The target is a phage terminase from Klebsiella.

Target sequence: MLTPAQRHFQKVMAERRGISDERDAETRTAHEQILFRLHMHKSSLSQIQSRQAKAAVKASILPEFQGWIDGTIEGDSGRADPVITTLMVWAVDCSDYALALRIGRYVVKHGLRHAG

Starting minibinder sequence: EEEEEEEEEEEEEEEEAEEFLEEEGGEEGKEEALADVPEGLQALLQWAEANPGIFSPTARRKLRRLYERVRERYERLVQ

Here is the predicted structure of the unmutated complex.
């Protein structure tokens, strides 16, 4: 569970990533860290067989990324981000339609594609 | 097996869509926000068609059912 300071840092980094040069080391490192967290959760989820059980776990994970979500959407840059797309899919999987729509509007607005 | 799971999920999806609508429709200000919800869901469904394989068949059905329920609710509000 993230501390308030960690959540704020996550949000600032996500927002700044949208307007910074791709060579900005601090925002690149922050993005790599969030990608690593996502990867670890994907690995943990792969051990769960039930679709319903996966959805419950996804619901418990999503709050960990709220700072990233907020910063990415508020920055509104449309920069490619496989993290934000994955979180959109997970929001639908766990029937969090408000979150899914909030992320979805951003994704559609900027014409983002899932990196696959 | 997949047909059985699909039927159980349809019942859950209908309940979840109704819960979403109850949350959105319970406040006067959210009726104006609800005006944008059908458009947002339609756009997301179109995005899903352009990006096949991203959403599972179950997830796509959940979004479509939600869209139908929200659209129906919105149309009643604007009569």
């Amino acid at each position: 569970m993230l501390t308030p300071a960690q959540r704020h840092f996550q949000k600032v980094m996500a927002e700044r990533r949208g307007i910074s040069d791709e060579r900005d080391a601090e925002t690149r490192t922050a993005h790599e860290q969030i990608l690593f967290r996502l990867h670890m959760h994907k690995s943990s989820l792969s051990q769960i067989q039930s679709r319903q059980a996966k959805a419950a776990v996804k619901a418990s994970i999503l709050p960990e990324f709220q700072g990233w979500i907020d910063g990415t959407i508020e920055g509104d840059s449309g920069r490619a981000d496989p993290v934000i797309t994955t979180l959109m899919v997970w929001a639908v999987d766990c029937s969090d339609y408000a979150l899914a729509l909030r992320i979805g509007r951003y994704v559609v607005k900027h014409g983002l594609r899932h990196a696959g | 097996e997949e047909e059985e799971e699909e039927e159980e999920e349809e019942e859950e999806e209908e309940e979840e869509a109704e819960e979403f609508l109850e949350e959105e429709g319970g406040e006067e200000g959210k009726e104006e926000a609800l005006a944008d919800v059908p458009e947002g869901l339609q756009a997301l469904l179109q995005w899903a068609e352009a990006n096949p394989g991203i959403f599972s068949p179950t997830a796509r059905r959940k979004l479509r059912r939600l869209y139908e329920r929200v659209r129906e609710r919105y149309e009643r509000l604007v009569q």

Every structure here is a computed model of binder and target, and every binding outcome is predicted from those models rather than measured.

## Mutant 1

Do A43P and F55M damage the starting design's interface with the target?

Result: Yes, binding likely suffers, so the starting design remains the running best. The binder's loop residue Phe55 lies against target Met88, Val89 and Val92, whereas methionine keeps only Val89. In binder helix 2, Pro43 loses most of alanine's contact with target Val108 and may also strain the helix. Either replacement could be responsible.

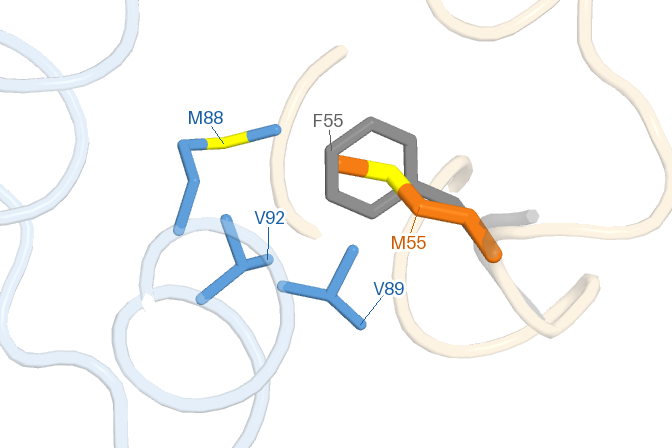
F55M, with the old side chain in gray, the new one in orange and target Met88, Val89 and Val92 in blue. Throughout, dashed lines are the polar contacts of just the one model drawn; the text counts only contacts that most of the models share.

## Mutant 2

Would D36M and L44I strengthen the binder's grip on the target?

Result: No, the predicted grip weakens, and neither is kept. In binder helix 2, the backbone hydrogen bond between Asp36 and target Arg105 gives way to a glancing contact. Isoleucine at 44 rests on target Leu101 and Gly104, where leucine meets Met88. The lost bond and the shifted packing are both plausible causes.

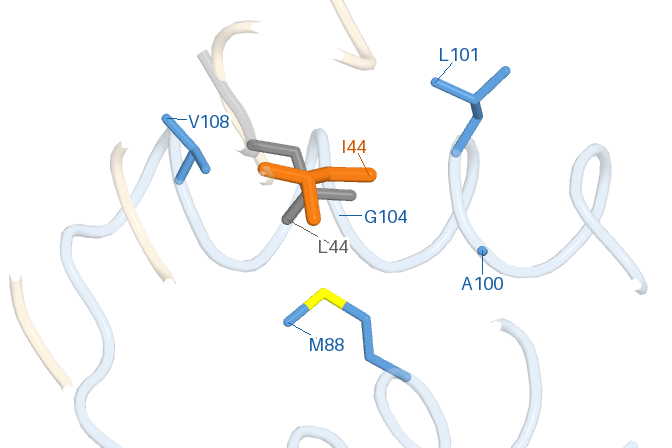
L44I among target Met88, Leu101 and Gly104.

## Mutant 3

Is the mutant with E12L and K62L predicted to improve on the running best?

Result: No, it is a large step backward. The model cannot place this binder reliably, so only the old contacts offer clues. Binder Glu12 just grazes target Gln52, but Lys62, in helix 3, hydrogen-bonds to target Ser95 and the backbone of Val92 and Asp93. A leucine side chain cannot make those bonds, so K62L is the likelier cause.

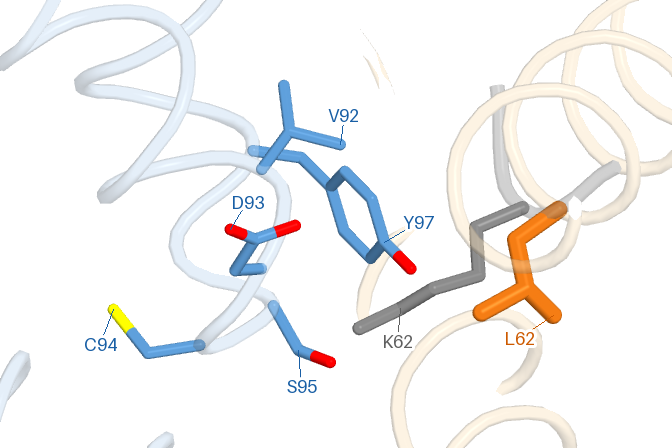
K62L beside target Val92, Asp93, Ser95 and Tyr97.

## Mutant 4

Do V37I and I54L harm the interface?

Result: Yes, predicted binding suffers badly, and no dependable bound arrangement emerges. In the running best, Val37 in helix 2 touches target Leu101, and the loop residue Ile54 touches target His114. Both replacements preserve hydrophobic character, and these contacts do not explain so large a loss.

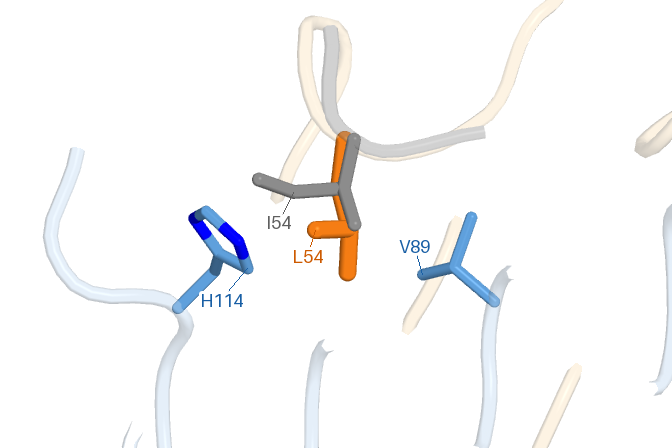
I54L near target Val89 and His114.

## Mutant 5

Would E5K and F20Y tighten the binder's hold?

Result: No, predicted binding stays roughly where it was, and the running best stands. Both positions lie in binder helix 1. Lys5 gives up glutamate's salt bridge to target Arg51, and binder Thr58 loses its hydrogen bond to that arginine. Tyr20 covers target Tyr97 and Ala98 as phenylalanine does. Those links to Arg51 seem dispensable, unless the tyrosine compensates.

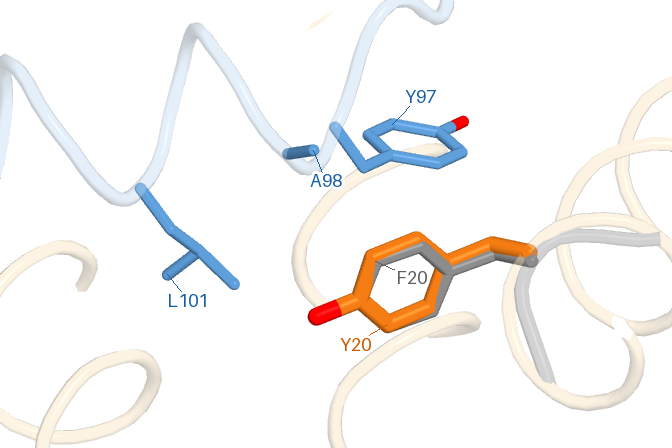
F20Y beside target Tyr97, Ala98 and Leu101.

## Mutant 6

Are G40E and L44T expected to improve on the running best?

Result: No, the prediction is far worse, and the binder's placement is uncertain. Before the change, binder Gly40 skims target Leu101 and binder Leu44 leans on target Met88. The smaller, more polar threonine may suit that hydrophobic spot poorly, though the added glutamate could also contribute.

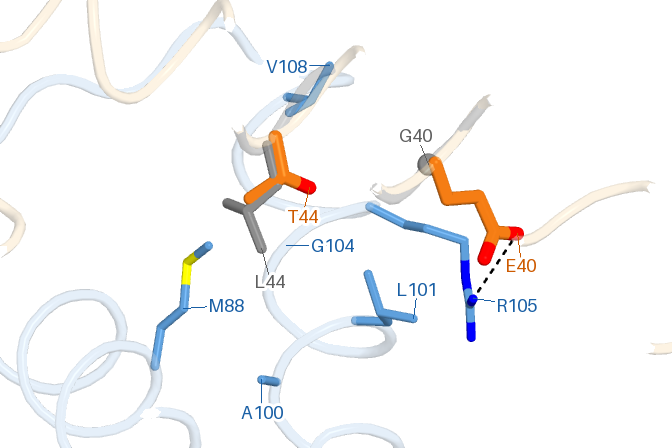
L44T and G40E facing target Met88, Leu101 and Arg105.

## Mutant 7

Would L44W and W47E damage the interface?

Result: Yes, binding likely suffers severely, and the model settles on no convincing complex. Trp47, in binder helix 2, spans target Thr85, Met88, Val107 and Val108 and hydrogen-bonds to the Leu112 backbone. Glutamate would bring a charge to this largely nonpolar patch, while tryptophan at 44 may crowd target Met88.

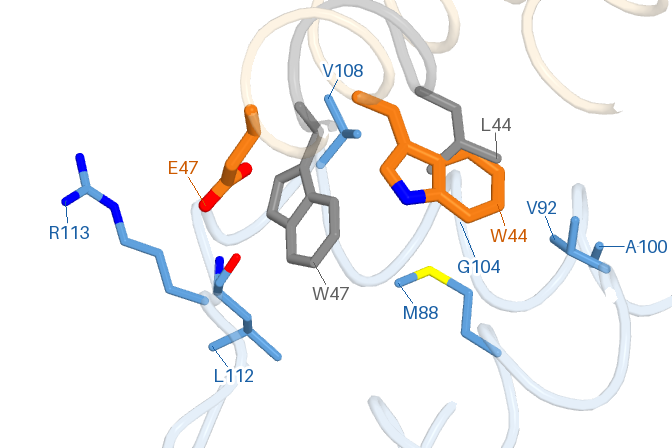
L44W and W47E with target Met88, Val108 and Leu112.

## Mutant 8

Do E16K and F20Y strengthen the grip?

Result: No, modeled binding is about the same, and neither is carried forward. In binder helix 1, Lys16 still touches target Ser95 but lacks glutamate's hydrogen bond. Binder Tyr20 reaches target Leu101 as well as Tyr97 and Ala98, while binder Thr58 again loses its bond to target Arg51. Added packing may offset the lost bonds.

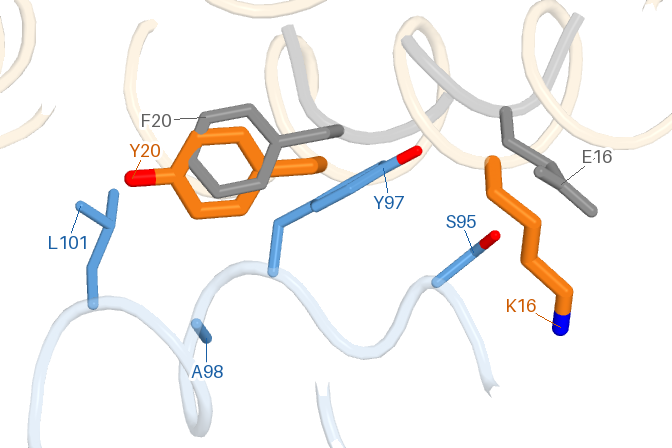
F20Y and E16K near target Ser95, Tyr97, Ala98 and Leu101.

## Mutant 9

Is the mutant with G40Y and L63V predicted to surpass the running best?

Result: No, it falls far behind, with no trustworthy bound structure. Tyrosine at binder position 40 may be too bulky beside target Leu101. In binder helix 3, shortening Leu63 to valine could loosen its contact with target Val92. The two effects cannot be separated.

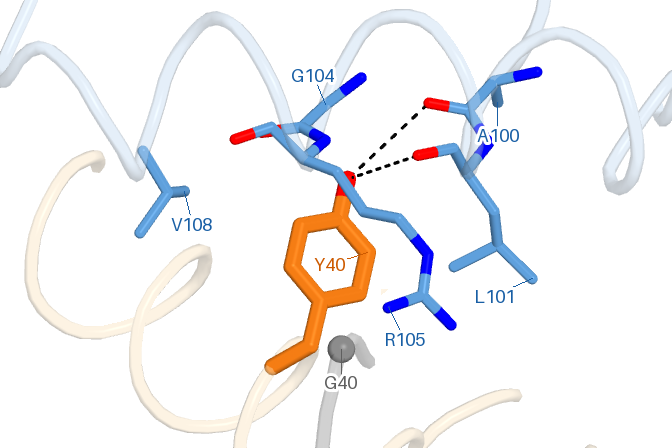
G40Y facing target Leu101, Gly104 and Arg105.

## Mutant 10

Do G40D, L44I and I54L harm the interface?

Result: No, they likely benefit binding, and this mutant becomes the running best. Binder Asp40 forms a salt bridge with target Arg105, which glycine cannot offer. Binder Ile44 keeps target Met88 and adds Leu101 and Gly104, while binder Leu54 keeps target His114 and adds Val89. L44I and I54L each appear in an earlier unsuccessful pair, so the salt bridge is a tempting explanation, but its effect is not isolated.

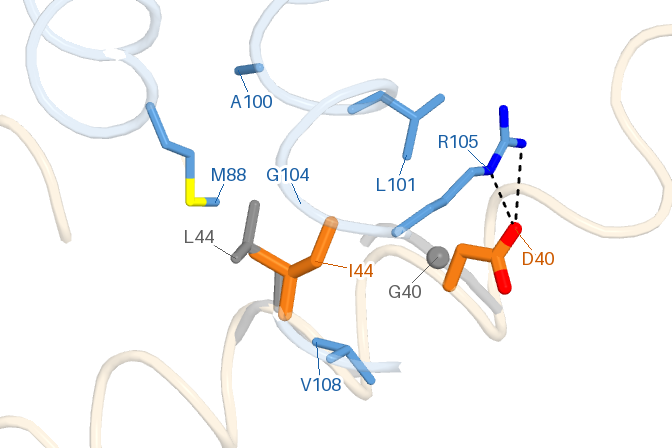
L44I and G40D with target Met88, Leu101, Gly104 and Arg105.

## Mutant 11

Would A43P and F55M strengthen the grip of the new running best?

Result: No, the predicted grip weakens greatly. Binder Met55 again keeps target Val89 but not Met88 or Val92. Binder Pro43 retains alanine's contact with target Val108, yet binder Trp47 loses that residue and Leu54 loses target Val89. Proline lacks the backbone hydrogen that helices use for bonding, so it may disturb this stretch.

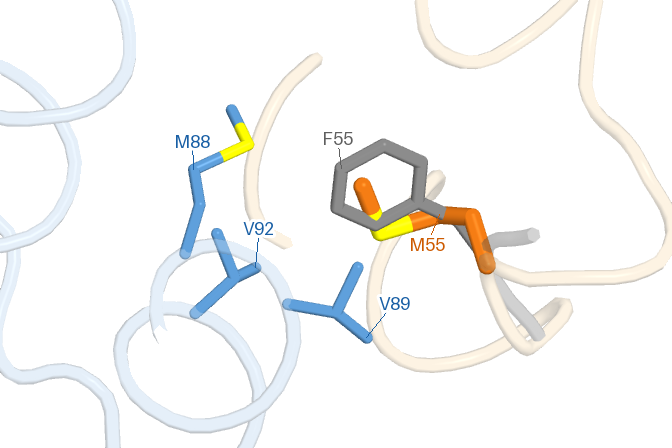
F55M beside target Met88, Val89 and Val92.

## Mutant 12

Are W47H and F55M predicted to improve on the running best?

Result: Yes, they are an improvement, and both are carried forward. Binder His47 preserves tryptophan's hydrogen bond to the target Leu112 backbone and its contact with Val108, trading Thr85, Met88 and Val107 for Gly111. Met55 only brushes the patch that phenylalanine covers. Meanwhile, binder Ile44, Asn51 and Leu54 gain contacts with target Val108, Arg113 and Thr85, respectively. The smaller side chains may let their neighbors settle differently, though neither earns the credit alone.

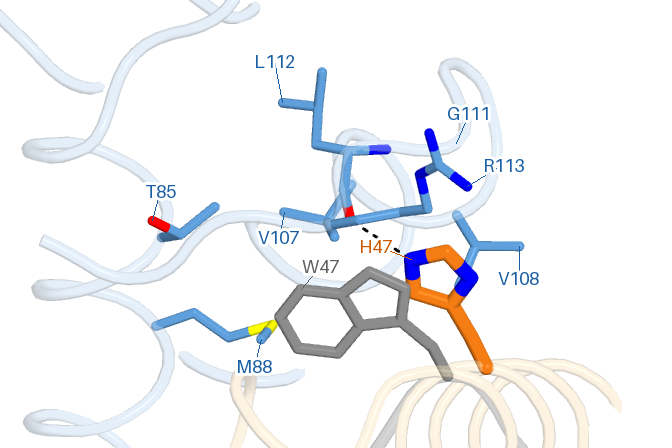
W47H among target Met88, Val108, Gly111 and Leu112.

## Mutant 13

Do A17I and T58R damage the interface?

Result: No, binding likely holds at about the same level, and the running best is unchanged. In binder helix 1, Ile17 rests against target Tyr97, which alanine scarcely reaches. In helix 3, Arg58 makes fuller contact with target Arg51 than threonine does, but brings two positive charges together. Repulsion may cancel a gain in packing.

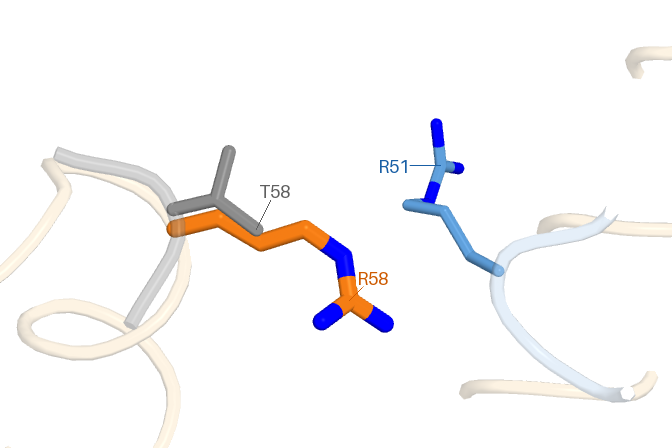
T58R beside target Arg51.

## Mutant 14

Would F20R and K62L tighten the binder's hold?

Result: No, the modeled hold is much weaker. Binder Arg20 abandons phenylalanine's place on target Tyr97 and Ala98, merely grazing Cys94 and Ser95. Binder Leu62 still touches target Val92 but loses lysine's hydrogen bonds to Val92, Asp93 and Ser95. Both mutants containing K62L fare very poorly, which suggests these bonds matter, although each carries another replacement.

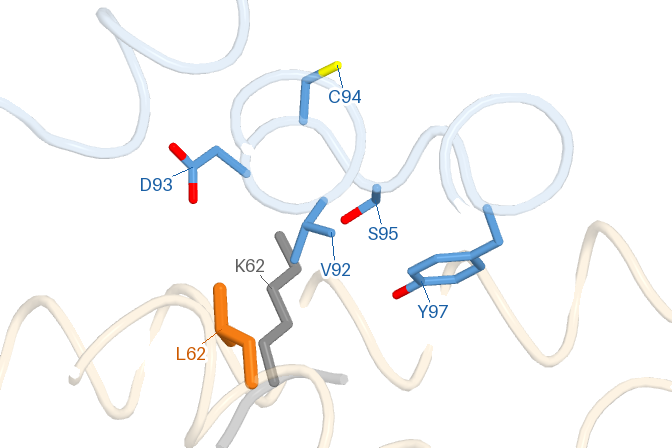
K62L with target Val92, Asp93 and Ser95.

## Mutant 15

Is the mutant with E24G and L66F expected to surpass the running best?

Result: No, the two are predicted to be roughly equal, and neither replacement is kept. Gly24 removes only a marginal contact between binder helix 1 and target Ala98. In binder helix 3, Phe66 meets target Tyr97 as leucine does, so either hydrophobic side chain appears acceptable.

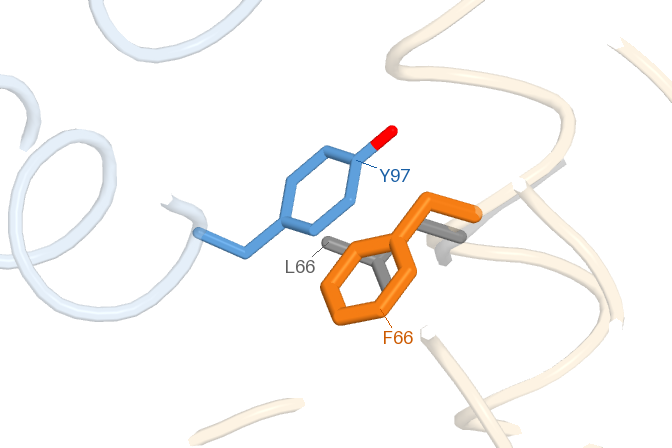
L66F beside target Tyr97.

## Mutant 16

Would E16D and A17I harm the interface?

Result: No, they likely benefit binding, and both join the running best. Binder Asp16 keeps glutamate's hydrogen bond to target Ser95 with a shorter side chain. Binder Ile17 again gains contact with target Tyr97, as binder Lys62 loses it. Isoleucine may help once the repulsion from Arg58 is absent, or aspartate may hold its bond more rigidly.

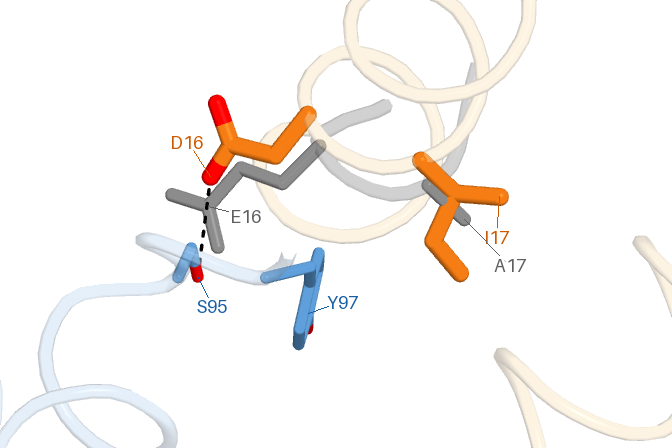
E16D and A17I next to target Ser95 and Tyr97.

## What this target wants from a binder

The overall best is mutant 16, which carries E16D, A17I, G40D, L44I, W47H, I54L and F55M and is predicted to bind far better than the starting design.

Final sequence: EEEEEEEEEEEEEEEDIEEFLEEEGGEEGKEEALADVPEDLQAILQHAEANPGLMSPTARRKLRRLYERVRERYERLVQ

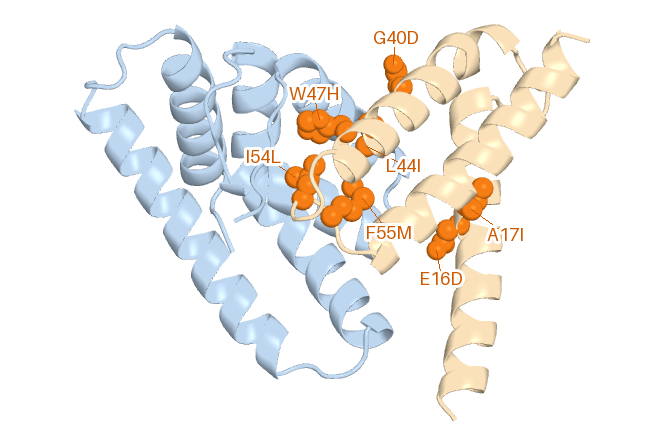
The final complex, with the target in pale blue, the binder in pale orange and side chains that differ from the start as orange spheres.

The predictions favor hydrophobic packing from all three binder helices. Ile17, Phe20 and Leu66 gather around target Tyr97, with tyrosine apparently tolerated at 20 and phenylalanine at 66. Binder Val37 and Leu41 cover target Leu101, Ile44 meets target Gly104 and Val108, and Ala59 and Leu63 meet target Val92. In the binder's loop, Leu54 and Met55 cover target Thr85, Met88 and Val89.

They also favor well-matched polar partners: aspartate at binder position 40 for target Arg105, aspartate at 16 for target Ser95, histidine at 47 for the target Leu112 backbone, and lysine at 62 for target Ser95 and the Val92 and Asp93 backbone. Binder Glu9 and Glu12 add links to target Arg51 and Gln52.

They disfavor mutants with proline at binder position 43, leucine at 62, arginine at 20, glutamate at 47, threonine or tryptophan at 44, or glutamate or tyrosine at 40. Because every replacement is tried alongside others, each of these preferences remains an inference.